The starting design is a 119-residue nanobody, and its target is a catechol 2,3-dioxygenase-like enzyme of the lactoylglutathione lyase family, from Pseudomonadota. All the structures here are computed rather than measured, and so is every verdict on whether a mutation strengthens, weakens or preserves binding.

Target sequence: MGTHAHDTNGAIAERLASPEEICTRKRDALTKKNCFLEGNEKMFSHVMIGTNDLEKAKAFYDNLLGTLGVPPGIVDRHRIFYRTKTGTFSVTKPIDGKPATFANGGTIGFAATSPEEANAWHASGIANGGTTCEEPPGIRGMGDLKLHCAYLRDPDGNKLCAVYRVPKA

Starting nanobody: QVQLVESGGGLVQAGGTLKLSCAASGSISGINMMAWYRQAPGKQRELVASIYGNGFKYYADSVKGRFTISKDNAENTLYLRMNSLKPEDTAVYYCKARVIEEGEPVGYWGQGTQVTVSS

A model of the two together, with the target as the first chain:
């Protein structure tokens, strides 16, 4: 789910010969990474969760996702969109007019680039109307995988996680 | 393009106080976060404190209660007031600014200022 600084790999050189790799110009060493990501299949286009108060949700998520470098959300009627190169996170008032609920057992995970970034994310959420949940921010082991996780519930009860994948030694 | 210049480092005895400054210049209108990082010899660079556009401040546990981050928006200068300094605070301190450029978060770093805390 989460991304690490080391998720990119060395397959780029083989793709430089492809006609559809127009953005692989030499000056594009920085943008070559971005073009490479745009040329690959992605798992998620977007995730949408519900809120009962769009203004409160925007204040919460602007601050929360701002710790991860995500720009402020774009409001479109009853929705807020947080667009990134790797996908879109969205919040909506439910279109059927019924109260929004959270999915029991559901969690939305956000990629963090360091343990400190995940901790800042967590502290920002608590300061802006979120509630901590699960165990405190820290390392979780999953076999050989070590993750630094921080958990929150947003003001509507949706469960969130910021995850940093600790590099192997 | 953002340029960051740190100042205020030096040698201080344990228990002492220092105030670091980081002057930001250039295309600064898109800055949405500023932070202090530090790197001790043989260690990885670590976040010390950050301040965000909404005024929210974050501190690493190792400095909480002793350090204060602040920003003068009129002067575009970031500060770190360091009280009760310990030898473990000895490091090169770096200023970072994160700017949204063409919808992308871009990080800029200063060259660093040395802080040495003697016992």
């Amino acid at each position: 789910m989460g991304t690490h600084a080391h998720d990119t790999n060395g397959a780029i050189a083989e793709r430089l010969a492809s006609p559809e790799e127009i953005c692989t110009r030499k000056r594009d060493a920085l943008t070559k990474k971005n073009c490479f990501l745009e040329g690959n299949e992605k798992m998620f286009s977007h995730v949408m969760i519900g809120t009962n108060d769009l203004e409160k949700a925007k204040a919460f998520y602007d601050n929360l996702l701002g710790t991860l470098g995500v720009p402020p959300g774009i409001v479109d009627r009853h929705r807020i969109f947080y667009r990134t190169k790797t996908g879109t996170f969205s919040v909506t008032k439910p279109i059927d007019g019924k109260p929004a609920t959270f999915a029991n057992g559901g969690t939305i995970g956000f990629a963090a680039t360091s343990p400190e970034e995940a901790n800042a994310w967590h502290a920002s959420g608590i300061a802006n109307g979120g509630t901590t949940c699960e165990e405190p921010p820290g390392i979780r082991g999953m076999g050989d995988l070590k993750l630094h996780c921080a958990y929150l519930r947003d003001p509507d009860g949706n469960k969130l996680c910021a995850v940093y994948r600790v590099p192997k030694a | 393009q953002v340029q960051l210049v740190e100042s205020g480092g030096g040698l201080v005895q344990a228990g002492g106080t220092l105030k670091l400054s980081c002057a930001a210049s250039g295309s600064i209108s898109g800055i949405n976060m500023m932070a202090w990082y530090r790197q001790a010899p043989g260690k990885q660079r670590e976040l010390v404190a950050s301040i965000y556009g909404n005024g929210f401040k974050y501190y690493a546990d190792s400095v909480k209660g002793r350090f204060t981050i602040s920003k003068d928006n009129a002067e575009n200068t970031l500060y770190l007031r360091m009280n009760s300094l310990k030898p473990e605070d000895t490091a090169v301190y770096y200023c970072k600014a994160r700017v949204i450029e063409e919808g992308e978060p871009v990080g800029y770093w200063g060259q660093g200022t040395q802080v040495t805390v003697s016992s």

Residues are numbered sequentially along each chain, with no antibody numbering scheme. The nanobody's CDR2 lies across two helical stretches of the target. On one, its Tyr52 rests against Thr67 and its Asn54 hydrogen-bonds to Asn63. On the other, its Phe56 covers Ala123, Ser124 and Ala127, its Tyr58 covers Asn119, Ala120 and Ala123, and its framework residue Leu47 meets Glu116.

In CDR3, Arg98 hydrogen-bonds to the backbone of the target's Gly66 and Thr67 and touches Gly69. Ile100 and Glu104 reach the target's loop residues Pro71 and Lys85, respectively. Each mutant changes one nanobody residue and is compared with the working design, the best one so far.

Mutating glutamate 104 to histidine is predicted to sink affinity far below that of the starting design. The glutamate lies against the target's Lys85, while the mutant has no pose that can be trusted. A plausible reason is that a mostly neutral ring cannot replace a negative charge beside a lysine.

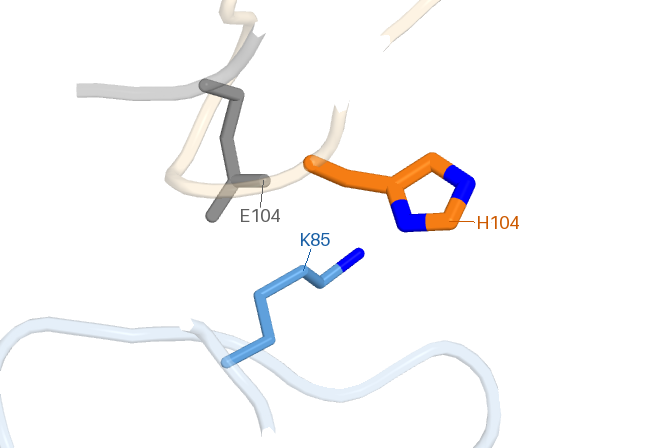
Glutamate 104 to histidine beside the target's Lys85, with the old side chain in gray, the new one in orange and target residues in blue. Only one of the repeated predictions is pictured each time, with dashes for its possible hydrogen bonds; the description keeps to bonds found in a majority of the models.

Asparagine 54 to threonine, in CDR2, brings a predicted affinity gain. Both side chains touch the target's Asn63 and hydrogen-bond to it, so the contacts alone don't explain the difference. The pose shifts, and the shorter, branched threonine may allow a better fit. This mutant becomes the working design.

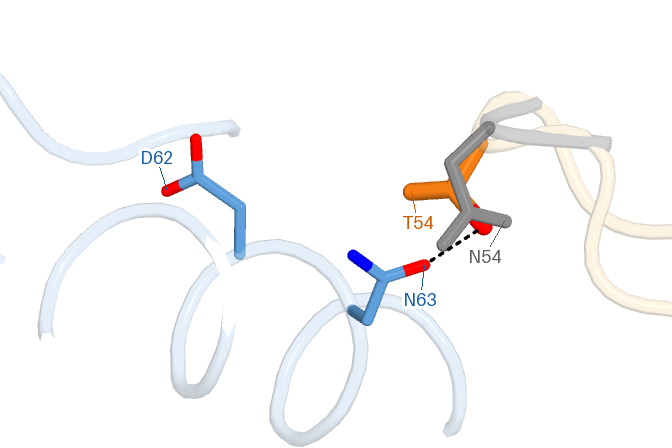
Asparagine 54 to threonine near the target's Asp62 and Asn63, with the old binder laid onto the new pose.

With asparagine 32 changed to glycine, computed affinity is diminished. This CDR1 asparagine only grazes the target's Gly69, but glycine keeps no consistent contact at all, and the nanobody moves. Even that light touch may help to position the loop.

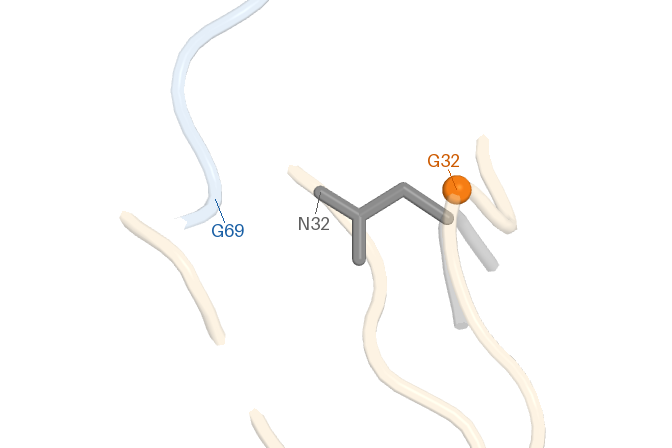
Asparagine 32 to glycine near the target's Gly69.

The tyrosine 58 to glutamate mutant is expected to bind far more weakly than the working design. The tyrosine spreads over the target's Asn119, Ala120 and Ala123, and without it no reliable pose emerges. Alanines offer a small nonpolar surface that suits a ring, whereas a carboxylate there would likely give up water and get little back.

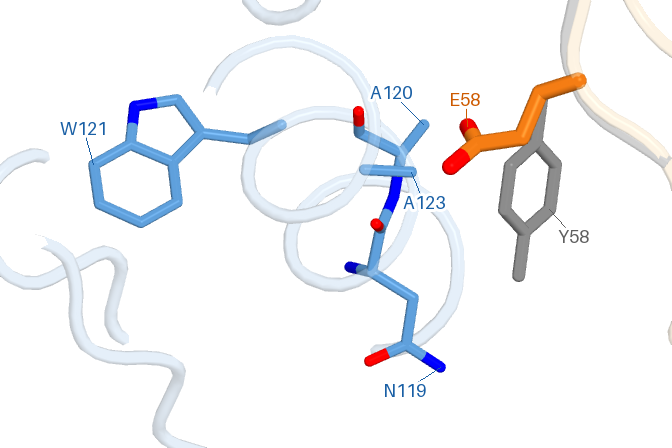
Tyrosine 58 to glutamate by the target's Asn119, Ala120, Trp121 and Ala123, with the mutant laid onto the earlier design's pose.

Isoleucine 28 to threonine looks neutral for predicted affinity. The pose shifts, but neither residue holds a lasting contact with the target, which fits a CDR1 position outside the interface. The working design keeps isoleucine.

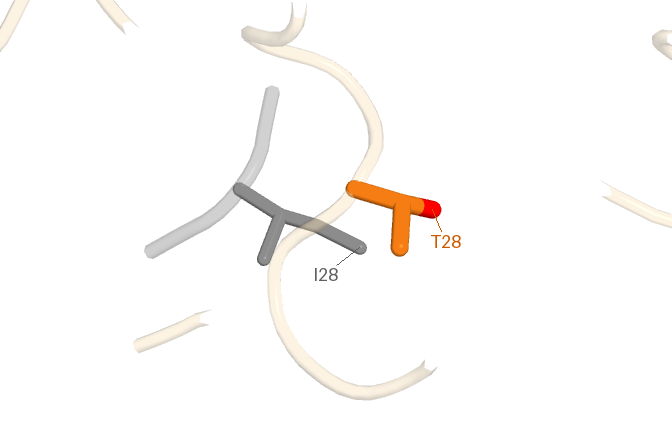
Isoleucine 28 to threonine, with no target residue close enough to be drawn.

After tyrosine 52 is changed to leucine, modelled affinity falls steeply. In the working design this CDR2 ring touches the target's Thr67 and Ala120, spanning both helical stretches, but the mutant cannot be placed with confidence. Leucine is nonpolar too, so the ring's reach or flat shape may be what matters.

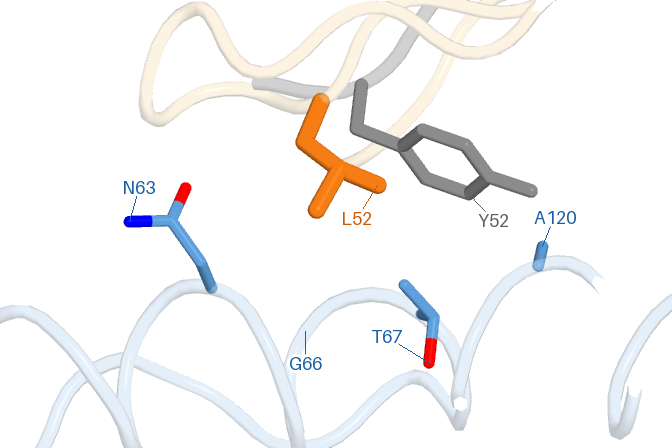
Tyrosine 52 to leucine among the target's Asn63, Gly66, Thr67 and Ala120.

Changing threonine 54 to valine is predicted to drop affinity below the working design's. Valine has nearly the same shape, with a methyl in place of the hydroxyl. It still leans on the target's Asn63, but the hydrogen bond is gone and the pose shifts. So close a comparison suggests that the hydroxyl is useful, and threonine stays.

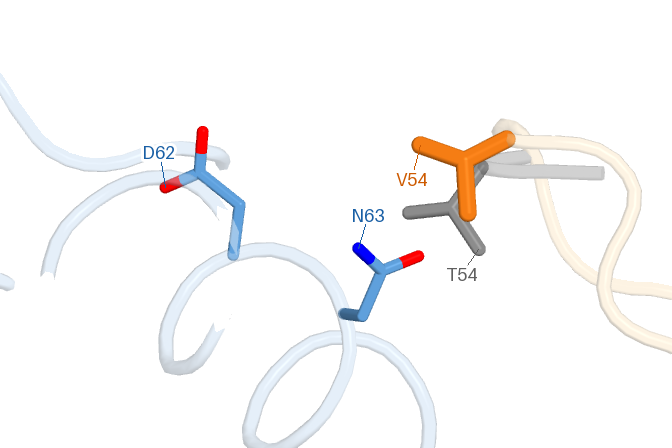
Threonine 54 to valine beside the target's Asp62 and Asn63.

Isoleucine 100 to tryptophan registers as a gain in computed affinity. In the working design's pose, the isoleucine sits only against the target's Gly69, while the broad indole ring covers Gly69, Val70, Pro71 and Thr84. The nanobody resettles, bringing its Arg98 against Gly69 and trading a backbone hydrogen bond between its Glu102 and the target's Lys85 for one joining the backbones of its Gly103 and Lys85.

Covering more of this largely nonpolar patch is the likely benefit. Trp100 joins Thr54 in the working design.

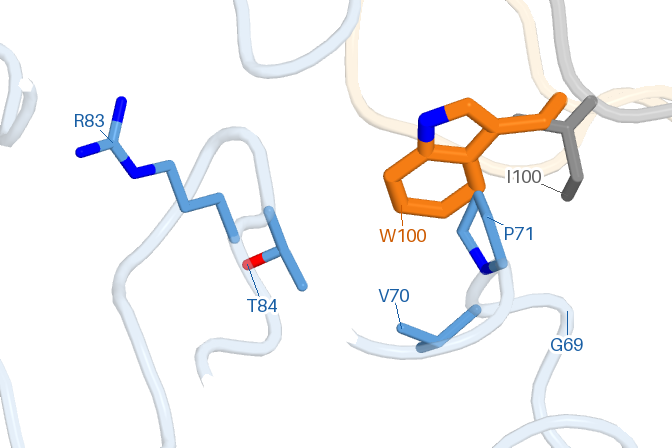
Isoleucine 100 to tryptophan against the target's Gly69, Val70, Pro71, Arg83 and Thr84.

With asparagine 32 changed to glutamine, predicted affinity is greatly reduced. In the updated working design, Asn32 hydrogen-bonds to the backbone of the target's Gly69. Glutamine, one carbon longer, lies against Pro71 instead. The nanobody's Tyr52 picks up contact with Gly66, but its Arg98 loses a hydrogen bond to that residue. The amide seems to need the right reach.

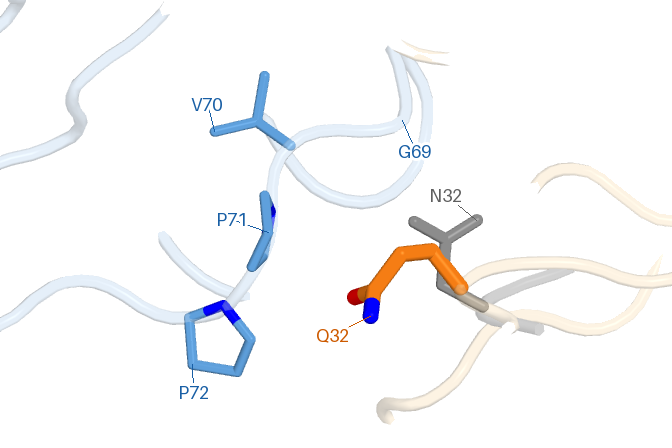
Asparagine 32 to glutamine beside the target's Gly69, Val70, Pro71 and Pro72.

The tryptophan 100 to valine mutant is expected to bind less well than the working design. Valine only brushes the target's Gly69 and leaves the rest of the patch uncovered. Other contacts go too: the nanobody's Phe56 with Ala127, its Arg98 with Gly69, and its Gly103 backbone bond with Lys85. Being nonpolar is apparently not enough here.

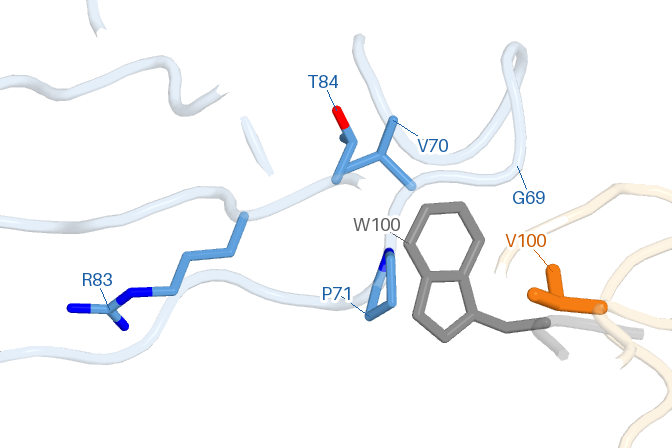
Tryptophan 100 to valine by the target's Gly69, Val70, Pro71, Arg83 and Thr84.

Glutamate 104 to glutamine comes with a predicted affinity loss. By now the glutamate forms a salt bridge with the target's Lys85. Glutamine is about the same size and still rests against the lysine, but cannot pair charges with it. Together with the histidine mutant, this points to the negative charge as the useful feature.

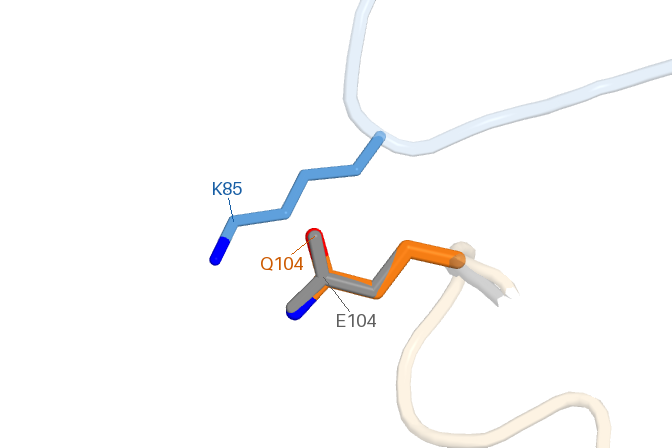
Glutamate 104 to glutamine beside the target's Lys85, with the old binder laid onto the new pose.

When tryptophan 100 becomes threonine, modelled affinity declines. Like valine, threonine keeps only a faint touch on the target's Gly69. The pose shifts, the nanobody's Asn32 and Arg98 lose their hydrogen bond and packing with Gly69, respectively, and its Phe56 leaves Ala127. The large ring may be steadying contacts well beyond its own.

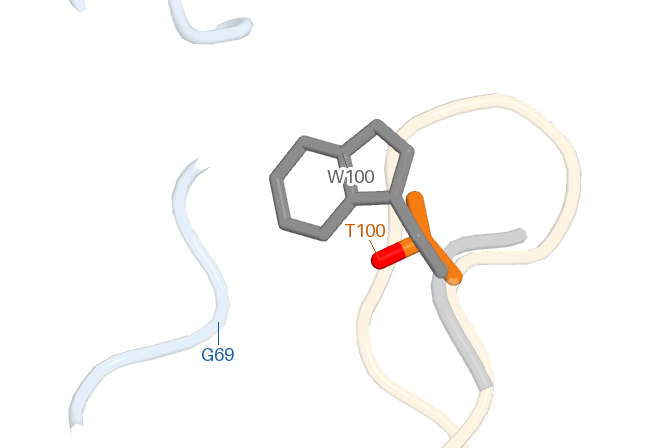
Tryptophan 100 to threonine near the target's Gly69, with the old binder laid onto the new pose.

Mutating asparagine 32 to serine is predicted to put affinity far below the working design's. Serine can hydrogen-bond in principle, but here it hardly reaches the target's Gly69, and the backbone bond is lost. With glycine, glutamine and serine all falling short in the predictions, asparagine appears to have the right combination of length and polarity.

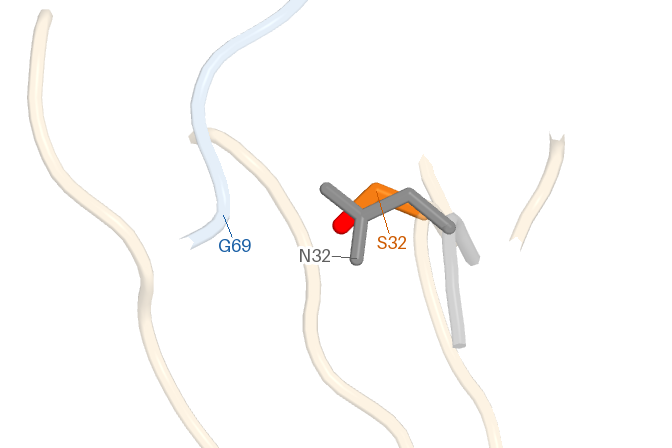
Asparagine 32 to serine near the target's Gly69.

Arginine 98 to phenylalanine signals a large loss in computed affinity. The arginine hydrogen-bonds to the backbone of the target's Gly66 and Thr67, touches Gly69 and forms a salt bridge with Glu117. Phenylalanine merely skims Glu117. In the shifted pose, the nanobody's Asn32, Tyr52 and Thr54 gain contact with Gly69, Gly66 and Asp62, respectively, while its Phe56 loses Ala127. An uncharged ring is probably a poor partner for a carboxylate and backbone oxygens.

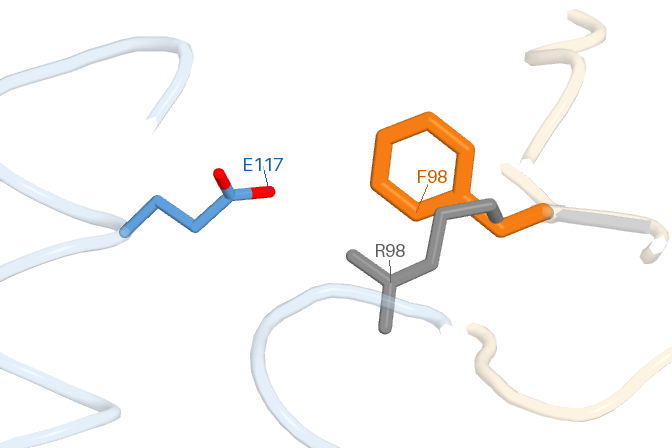
Arginine 98 to phenylalanine beside the target's Glu117, with the old binder laid onto the new pose.

With tyrosine 52 changed to leucine again, this time alongside Trp100, predicted affinity is lowered. The drop is milder than before, and there is a pose to inspect. Where tyrosine rests on the target's Thr67, leucine touches Asn63, Gly66 and Thr67, and the nanobody's Pro105 gains contact with Gly69. These contacts don't account for the loss, a reminder that touching more residues need not mean fitting better.

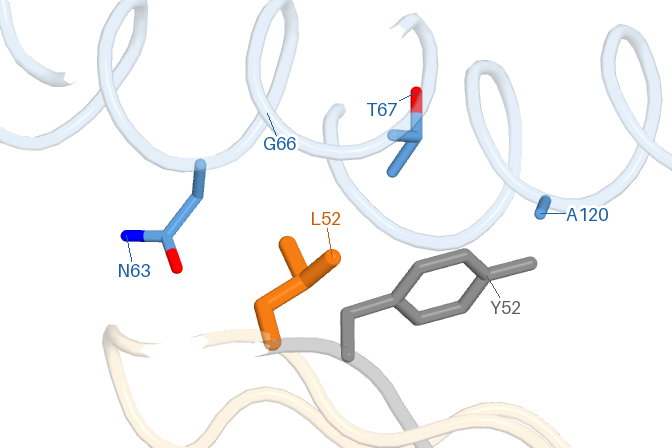
Tyrosine 52 to leucine in the Trp100 design, among the target's Asn63, Gly66, Thr67 and Ala120.

The phenylalanine 56 to glutamine mutant is expected to bind much more weakly than the working design. The ring lies across the target's Ala123, Ser124 and Ala127. In a shifted pose, glutamine instead touches Asn63 and hydrogen-bonds to its backbone and to Ser124. Those bonds probably cannot repay the lost nonpolar cover, since water already serves exposed polar groups well.

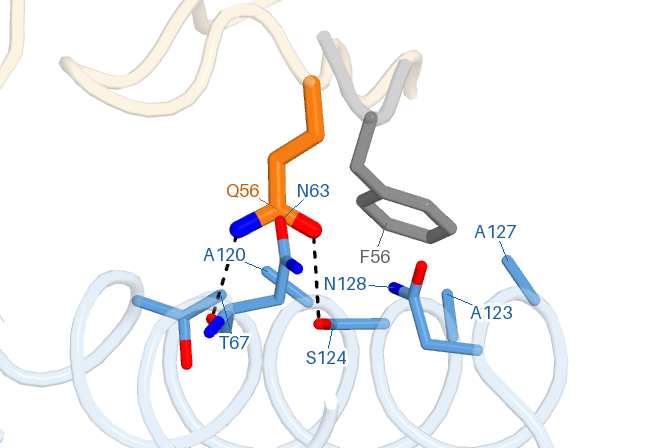
Phenylalanine 56 to glutamine among the target's Asn63, Thr67, Ala120, Ala123, Ser124, Ala127 and Asn128.

Tryptophan 100 to glutamine shows a loss in modelled affinity. Despite being longer than valine or threonine, glutamine also does no more than graze the target's Gly69. The pose moves, the nanobody's Arg98 comes away from Gly69, and its Gly103 loses the backbone bond to Lys85. A flexible polar chain seems no substitute for a broad, flat surface.

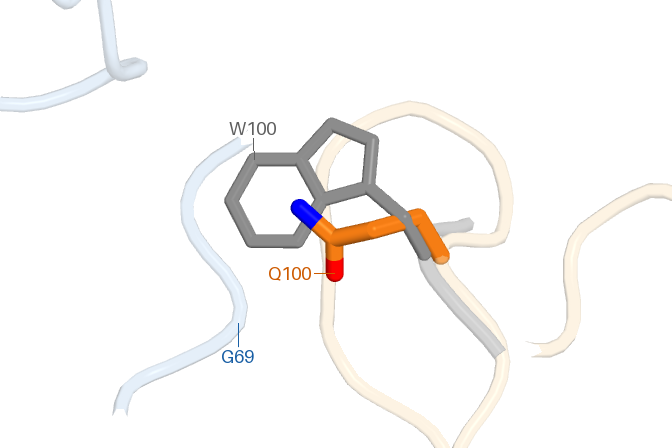
Tryptophan 100 to glutamine near the target's Gly69, with the old binder laid onto the new pose.

With arginine 98 changed to lysine, predicted affinity improves. Lysine keeps the salt bridge with the target's Glu117 but gives up the backbone bonds to Gly66 and Thr67 and the contact with Gly69. The nanobody's Asn32 and Pro105 now settle against Gly69. Set beside the phenylalanine mutant, this suggests that the positive charge matters more than those hydrogen bonds, and that a slimmer side chain may let its neighbors close in. Lys98 is kept.

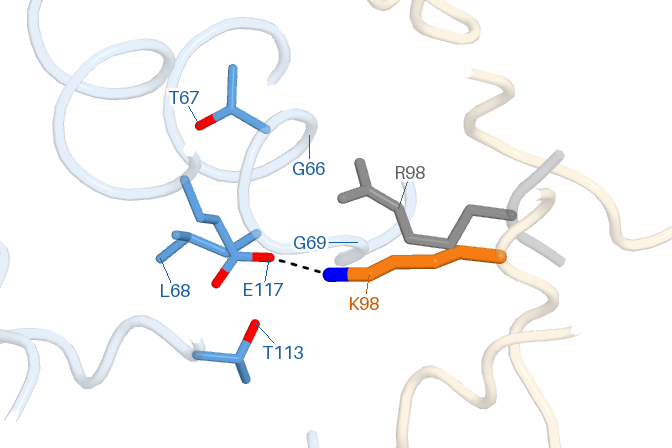
Arginine 98 to lysine among the target's Gly66, Thr67, Leu68, Gly69, Thr113 and Glu117.

The best design overall therefore carries three mutations: asparagine 54 to threonine, arginine 98 to lysine and isoleucine 100 to tryptophan. It is predicted to bind far better than the starting nanobody, and its interface is modelled with confidence.

Final nanobody: QVQLVESGGGLVQAGGTLKLSCAASGSISGINMMAWYRQAPGKQRELVASIYGTGFKYYADSVKGRFTISKDNAENTLYLRMNSLKPEDTAVYYCKAKVWEEGEPVGYWGQGTQVTVSS

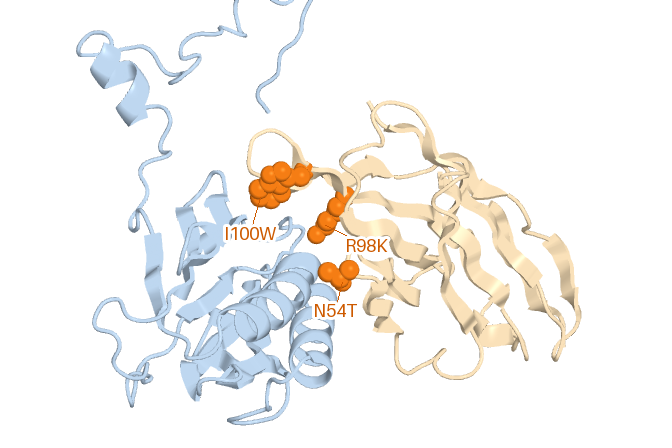
The whole final complex, with the target in pale blue, the nanobody in pale orange and the side chains that differ from the start as orange spheres.

Against this target, the predictions favor aromatic rings on the flatter, less polar surfaces. The nanobody's Phe56 and Tyr58 cover the helical face from Asn119 to Ala127, its Tyr52 rests on Thr67, and its Trp100 spreads over Gly69, Val70, Pro71 and Thr84. They also favor complementary charges, with lysine at nanobody position 98 facing Glu117 and glutamate at 104 facing Lys85. Well-placed hydrogen bonds complete the fit, from threonine at 54 to the target's Asn63 and from asparagine at 32 to the backbone of Gly69.

What the predictions discourage is trading those rings for smaller or polar side chains, neutralizing either charge, removing the hydroxyl at 54 or changing the reach of the side chain at 32. Extra contacts or hydrogen bonds are no guarantee of better computed binding, and each side chain needs the size and chemistry to match the patch it faces.